# Design review: a minibinder against a ferric siderophore reductase domain protein

The target is a ferric siderophore reductase C-terminal domain-containing protein from Enterobacterales.

Target sequence: MAWLSKWSQWFFAGTLLTWGEQLLVDQRAYPLWQWVGSFSLNHQGFPDPISVSHLSLAAQSEAEQYEAIQQLVSGFIAPVCSTLAGIAGHPLALFWSNAAVRLHQSMRRVEQKQVPTHLLHHLFATTHLLNGERNRLYQPFITLDQADKPAIIQRRHCCMRFHLDKELCASCPLDCCPTSKR

Starting binder sequence: MREKLKKTFEEVKKTSKNPEELTKKGFIALLRKAQEVIKNGEENVSFIETLKEIAELFKEWRKE

Backbone model:
Amino acid sequence: MAWLSKWSQWFFAGTLLTWGEQLLVDQRAYPLWQWVGSFSLNHQGFPDPISVSHLSLAAQSEAEQYEAIQQLVSGFIAPVCSTLAGIAGHPLALFWSNAAVRLHQSMRRVEQKQVPTHLLHHLFATTHLLNGERNRLYQPFITLDQADKPAIIQRRHCCMRFHLDKELCASCPLDCCPTSKR
Amino acid sequence: MREKLKKTFEEVKKTSKNPEELTKKGFIALLRKAQEVIKNGEENVSFIETLKEIAELFKEWRKE
Repeated sequence: MAWLSKWSQWFFAGTLLTWGEQLLVDQRAYPLWQWVGSFSLNHQGFPDPISVSHLSLAAQSEAEQYEAIQQLVSGFIAPVCSTLAGIAGHPLALFWSNAAVRLHQSMRRVEQKQVPTHLLHHLFATTHLLNGERNRLYQPFITLDQADKPAIIQRRHCCMRFHLDKELCASCPLDCCPTSKR
Repeated sequence: MREKLKKTFEEVKKTSKNPEELTKKGFIALLRKAQEVIKNGEENVSFIETLKEIAELFKEWRKE
């Protein structure tokens, strides 16, 4: 279980982390839901994704960008999470949370370039996708307010990294780690 | 694709000590075999379909 969660974090880092930047900054959508061709694994079996250079699509309008986001969620993230959960036996929510973290990091990179991110903010704030399905990326983080300090942003679901590496992930909720102390 | 993946999975089962090791070793081996098949031009299969094939083998194994 924990190893496949780590694997998915690497996989989503290689696929989703730059995807949001490419969409919003470069106005290009890589249609991961149609991905064919080879992929690479390093010697440890972790993915080293190879971009297929001829597949990107122009997405210049907000409507085109919004449709690309819907396709990414329904056509790529959903089936990847479902298949990985099927291999691991459960939990589905863990893999969705791993995907949400990487897409949120992509949004933060776009913000650092001072490009509007409202389409990705909307994705995280919307309960249902355009096709009517539940949006499993809805509110992936909890904001914990602190007196006289910046708020803490914490993911809702444990990545299970502690069971594998004996270290907490950056946004670990701590409740999933049997020996964790802050 | 399916036949070659199934043969590979059966081989990993023989050398795996427990279900957790089989999951890790089996997943890696099946992905590598799929990559070989695709690179050799034997099939042109989407990544999503490849994952679905792998998941079906694990589902069948869990029913045994």

Every structure and outcome here is a computational prediction, and none comes from an experiment.

## Variant 1: p.Leu31Ala/p.Lys52Leu

Judged against the starting design, which is the first baseline, p.Leu31Ala/p.Lys52Leu confers no appreciable change in predicted binding. Binder Leu31 lies against target Trp7 and Leu41. The smaller alanine gives up Trp7, keeps Leu41 and meets target Phe39, which may compensate. Binder position 52 touches target Thr83 as either lysine or leucine, suggesting that this contact needs no charge. The baseline stays.

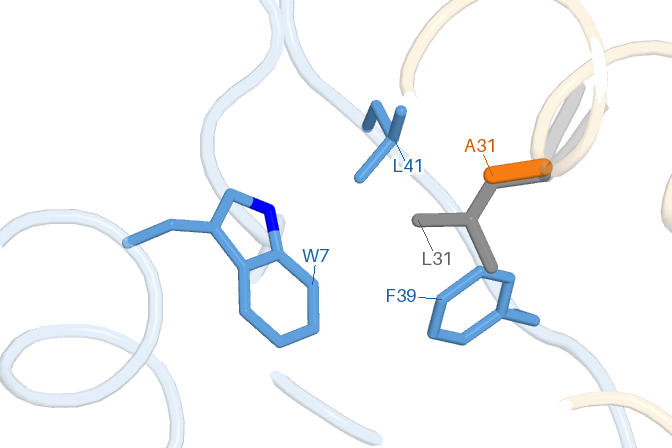
Binder p.Leu31Ala, with the old side chain in gray, the new one in orange, and target Trp7, Phe39 and Leu41 in blue. Only one of the repeated predictions is pictured each time, with dashes for its possible hydrogen bonds; only those that persist from model to model count as bonds in the text.

## Variant 2: p.Lys24Glu/p.Phe58Trp

The pair p.Lys24Glu/p.Phe58Trp seems to hurt modelled binding and is dropped. Binder position 24 still rests on target Trp3, and position 58 on target Ile87. Elsewhere, binder Lys39 and Lys52 lose target Ser38 and Thr83, respectively, while binder Arg32 gains a hydrogen bond to the backbone of target His43. Either the charge reversal or the larger ring could be responsible.

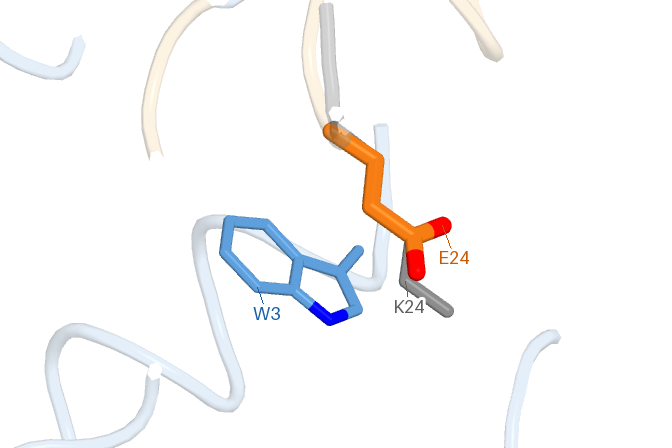
Binder p.Lys24Glu beside target Trp3.

## Variant 3: p.Lys39Ile/p.Val45Tyr

With p.Lys39Ile/p.Val45Tyr in place, the binder is predicted to hold the target much as before. Binder Lys39 leans on target Ser38, which isoleucine only grazes. In the binder's loop, valine and tyrosine at position 45 both merely brush target Val36 and Gly37. Both positions appear peripheral, and neither substitution is kept.

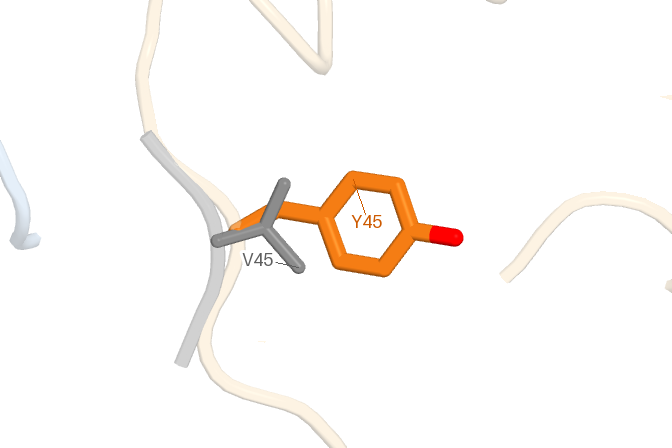
Binder p.Val45Tyr, with no target residue near enough to be drawn.

## Variant 4: p.Lys24Thr/p.Thr50Ile

In the model, p.Lys24Thr/p.Thr50Ile likely leaves complex formation unaffected. Threonine at binder position 24 keeps the contact with target Trp3, so lysine's length and charge seem dispensable there. Binder Thr50, in helix 3, has no stable partner on the target, and isoleucine only just reaches target Phe39. The starting design remains the baseline.

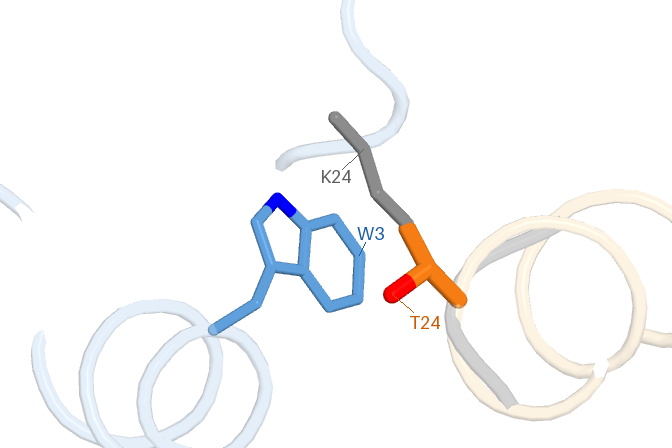
Binder p.Lys24Thr next to target Trp3.

## Variant 5: p.Ala34Tyr/p.Phe58Val

For p.Ala34Tyr/p.Phe58Val, the computed call is binding essentially unchanged from the baseline. Binder Ala34 makes no lasting contact, whereas tyrosine lies against target Gly37 and hydrogen-bonds to its backbone. Shrinking binder Phe58 to valine gives up target Ile87, and binder Lys52 and Ala55 both lose target Thr83. Gains on helix 2 may offset losses on helix 3. Neither substitution goes forward.

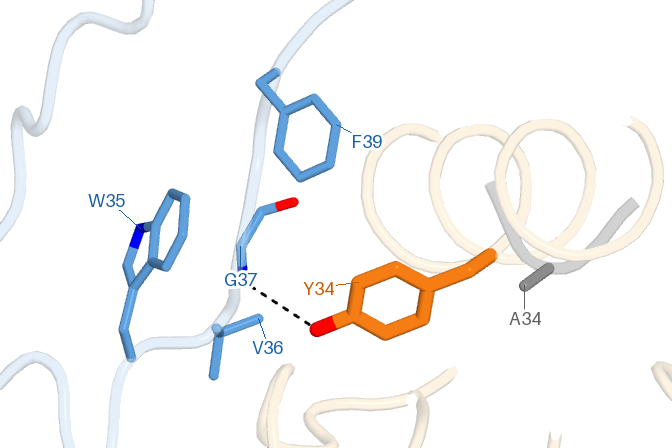
Binder p.Ala34Tyr with target Trp35, Val36, Gly37 and Phe39.

## Variant 6: p.Gln35Tyr/p.Ser46Thr

For p.Gln35Tyr/p.Ser46Thr, we'd expect binding to be stronger than the baseline's. Binder Gln35 hydrogen-bonds to the backbone of target Phe39, while tyrosine instead lies along target loop residues Ser38, Phe39 and Ser40. Binder Ser46 only skims target Trp35 and Val36, but threonine, with its extra methyl group, settles against that tryptophan. Broader packing on this loop plausibly explains the gain, though neither substitution is tested alone. Both enter the baseline.

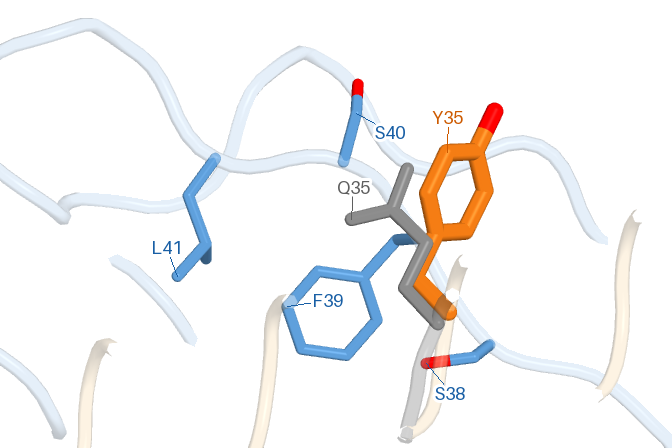
Binder p.Gln35Tyr with target Ser38, Phe39, Ser40 and Leu41.

## Variant 7: p.Phe27Tyr/p.Leu51Phe

Compared with the new baseline, p.Phe27Tyr/p.Leu51Phe brings no clear change in predicted binding. Binder Phe27 sits among target Trp3, Leu4, Trp7, Leu84 and Ile87, and tyrosine keeps all but Leu84. Phenylalanine at binder position 51 retains leucine's contacts with target Val80 and Thr83 and extends to Trp7 and Leu84. This hydrophobic patch seems to accommodate the extra bulk without rewarding it, and the pair is set aside.

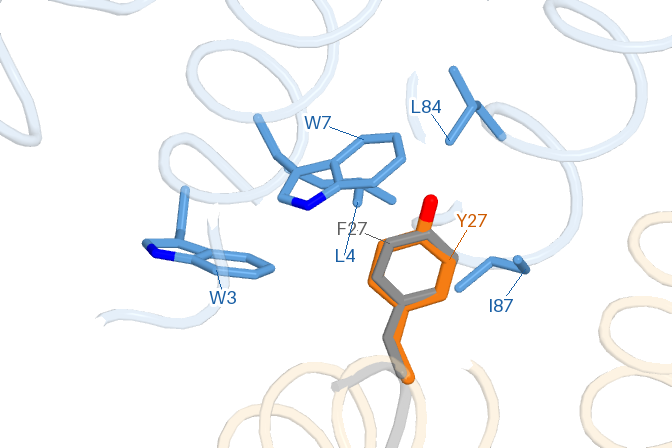
Binder p.Phe27Tyr among target Trp3, Leu4, Trp7, Leu84 and Ile87.

## Variant 8: p.Phe47Leu/p.Leu51Gln

The combination p.Phe47Leu/p.Leu51Gln seems to hurt predicted binding severely and is discarded. Like phenylalanine, leucine at binder position 47 touches target Phe11, Trp35 and Phe39 and forms a main-chain hydrogen bond with Trp35, though it may fill the space less well. Binder Gln51 keeps target Thr83 but loses Val80. Burying a polar amide at a hydrophobic site is usually costly, but either substitution could contribute.

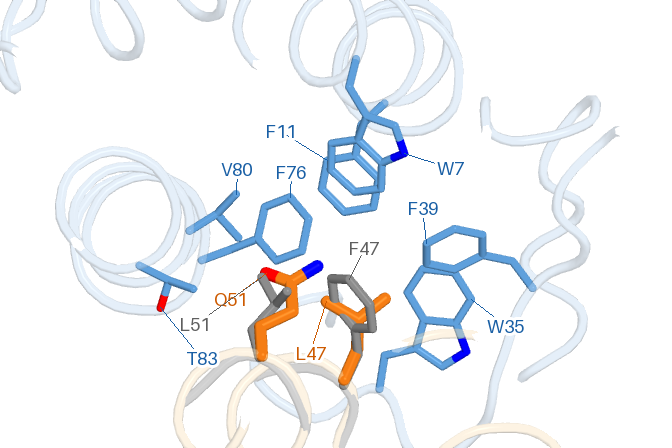
Binder p.Phe47Leu/p.Leu51Gln with target Trp7, Phe11, Trp35, Phe39, Phe76, Val80 and Thr83.

## Variant 9: p.Lys24Trp/p.Leu51Tyr

Once it carries p.Lys24Trp/p.Leu51Tyr, the binder is predicted to bind far more loosely. In the baseline, binder Lys24 meets target Trp3, and binder Leu51 meets target Val80 and Thr83. The variant cannot be placed reliably on the target, so there are no new contacts to interpret. Since phenylalanine is tolerated at position 51 in variant 7, tyrosine's hydroxyl is one suspect, and the bulk of binder Trp24 is another. The baseline stands.

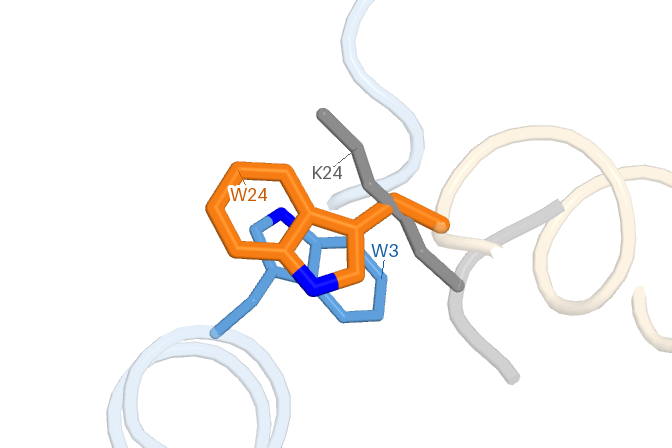
Binder p.Lys24Trp near target Trp3, with the variant overlaid on the baseline's pose.

## Variant 10: p.Arg32Leu/p.Ile38Val

By prediction, p.Arg32Leu/p.Ile38Val likely makes little difference to complex formation. Leucine at binder position 32 still touches target Leu41 but lacks arginine's hydrogen bond to the backbone of target Asn42. Shortening binder Ile38 to valine removes its contact with target Gly37. These lost interactions appear to contribute little, although binder Phe47 now reaches Gly37 and may compensate. Neither change is retained.

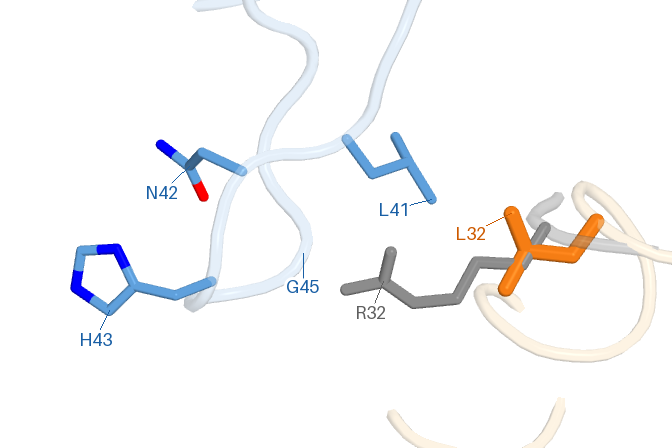
Binder p.Arg32Leu with target Leu41, Asn42, His43 and Gly45.

## Variant 11: p.Asn44Pro/p.Phe47Tyr

The computed verdict on p.Asn44Pro/p.Phe47Tyr is weakened binding relative to the baseline. Proline at binder loop position 44 rests on target Val36, which asparagine hardly reaches. Tyrosine at binder position 47 keeps target Trp35, Phe39 and the main-chain hydrogen bond, but trades target Phe11 for Gly37 and Ser38. Its hydroxyl may be unwelcome in that aromatic pocket, or proline may strain the binder's loop. The pair is dropped.

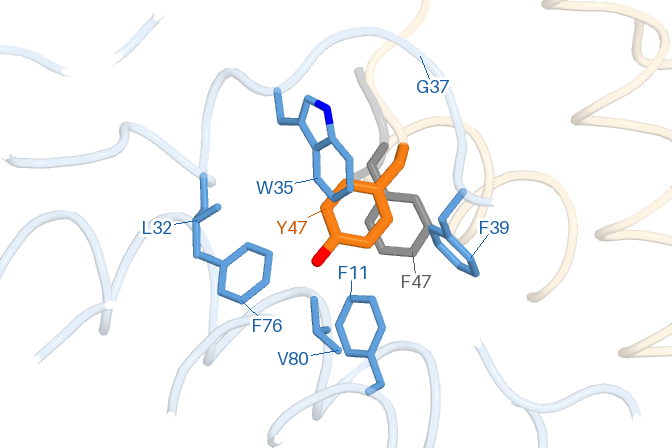
Binder p.Phe47Tyr with target residues including Phe11, Trp35, Gly37 and Phe39.

## Variant 12: p.Ile48Val/p.Thr50Val

With p.Ile48Val/p.Thr50Val, binding is expected to be stronger than the baseline's. Valine at binder position 48 touches target Phe76 and Pro79, as isoleucine does, and position 50 has no stable target contact before or after. Binder Leu31 gains target Phe39, while binder Arg32 loses target Leu41. These contacts do not readily explain the improvement, which may reflect a subtle change in how helix 3 sits. Both substitutions join the baseline.

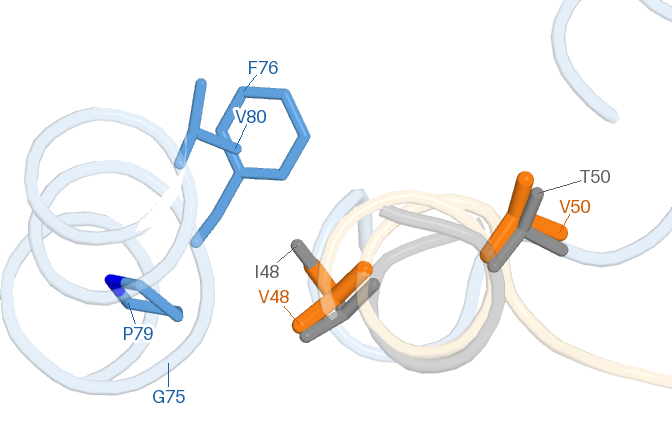
Binder p.Ile48Val/p.Thr50Val with target Gly75, Phe76, Pro79 and Val80.

## Variant 13: p.Glu20Arg/p.Leu31Arg

Set against this baseline, p.Glu20Arg/p.Leu31Arg confers greatly diminished predicted binding. Binder Glu20 touches target Met1 and hydrogen-bonds to its backbone, and arginine does neither. At binder position 31, arginine exchanges leucine's packing against target Trp7, Phe39 and Leu41 for a hydrogen bond to target Ser38. Alanine is tolerated here in variant 1, so added charge or bulk seems a likelier problem than losing leucine, though position 20 may share the blame. Neither substitution is kept.

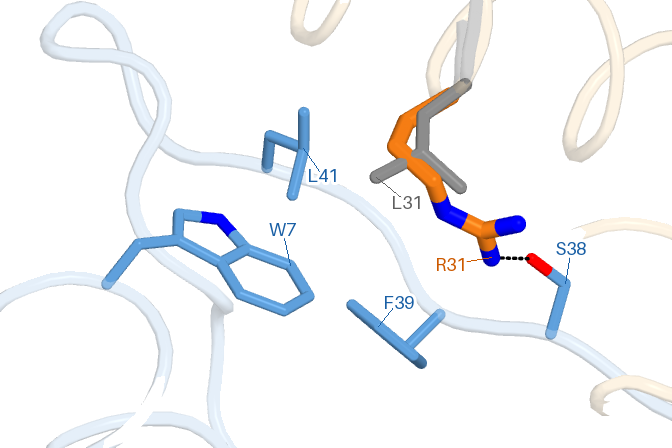
Binder p.Leu31Arg with target Trp7, Ser38, Phe39 and Leu41.

## Variant 14: p.Tyr35Lys/p.Lys52Glu

Introducing p.Tyr35Lys/p.Lys52Glu appears to hurt modelled binding, so the baseline stays. Binder Tyr35 covers target Ser38 and Phe39. Lysine loses Ser38, although it still touches Phe39 and hydrogen-bonds to that residue's backbone and to target Ser40. Binder Glu52 keeps the contact with target Thr83. Together with variant 6, this suggests that the target loop prefers a ring to hydrogen bonds here, but the charge reversal at position 52 may also matter.

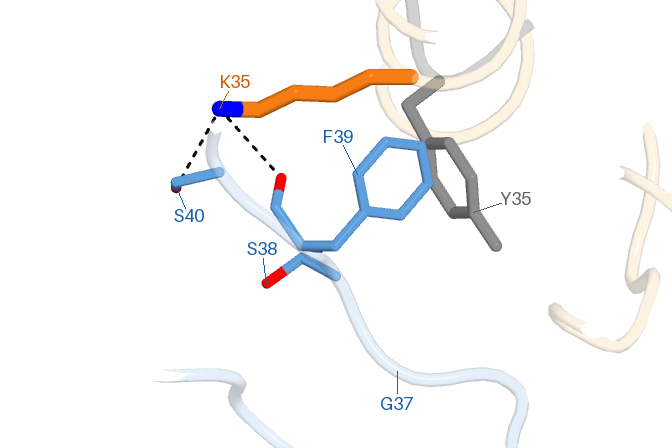
Binder p.Tyr35Lys with target Gly37, Ser38, Phe39 and Ser40.

## Variant 15: p.Phe58Tyr/p.Arg62Ile

With p.Phe58Tyr/p.Arg62Ile, the binder is predicted to hold the target more loosely. Either ring at binder position 58 rests on target Ile87. Binder Arg62 hydrogen-bonds to the backbone of target Gly86 and Ile87, near a helix end where exposed carbonyls typically welcome a positive donor. Isoleucine's side chain cannot do this and only brushes Gly86. That loss is a plausible cause, though the added hydroxyl is not ruled out. The pair is not adopted.

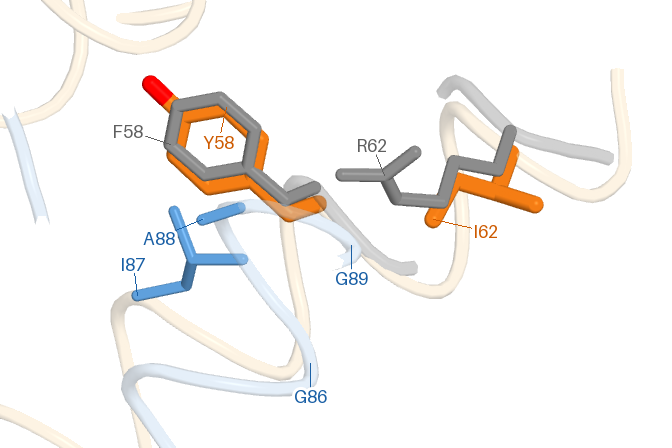
Binder p.Phe58Tyr/p.Arg62Ile with target Gly86, Ile87, Ala88 and Gly89.

## The final design and what the predictions favor

The best design is variant 12, which carries p.Gln35Tyr/p.Ser46Thr/p.Ile48Val/p.Thr50Val relative to the start. Its predicted binding is far better than the starting design's, and its interface is modelled with confidence.

Final binder sequence: MREKLKKTFEEVKKTSKNPEELTKKGFIALLRKAYEVIKNGEENVTFVEVLKEIAELFKEWRKE

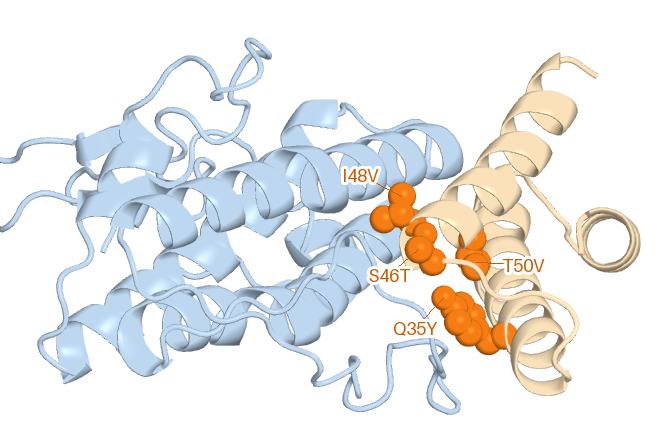
The whole final complex, with the target in pale blue, the binder in pale orange and the side chains that differ from the start as orange spheres.

The predictions favor a hydrophobic center built from binder Phe27, Leu31, Phe47 and Leu51, facing target Trp7, Phe11, Trp35, Phe39, Val80 and Leu84. Position 47 fares best as phenylalanine. The others have some latitude, with tyrosine at 27, alanine at 31 and phenylalanine at 51 tolerated in the pairs tried.

Around that center, they favor binder Tyr35 and Thr46 against the target loop, valines at binder positions 48 and 50, and a donor such as Arg62 for the target backbone at Gly86 and Ile87. Binder Glu20 is also worth keeping, whereas positions 32, 38, 39 and 45 look more permissive.

Because every substitution comes paired with another, the warnings remain inferences. On the binder, the predictions argue against arginine at 20 or 31, polar groups at 51, leucine or tyrosine at 47, and lysine at 35. They also counsel caution with glutamate at 24 or 52, tryptophan at 24, proline at 44 and anything larger than phenylalanine at 58.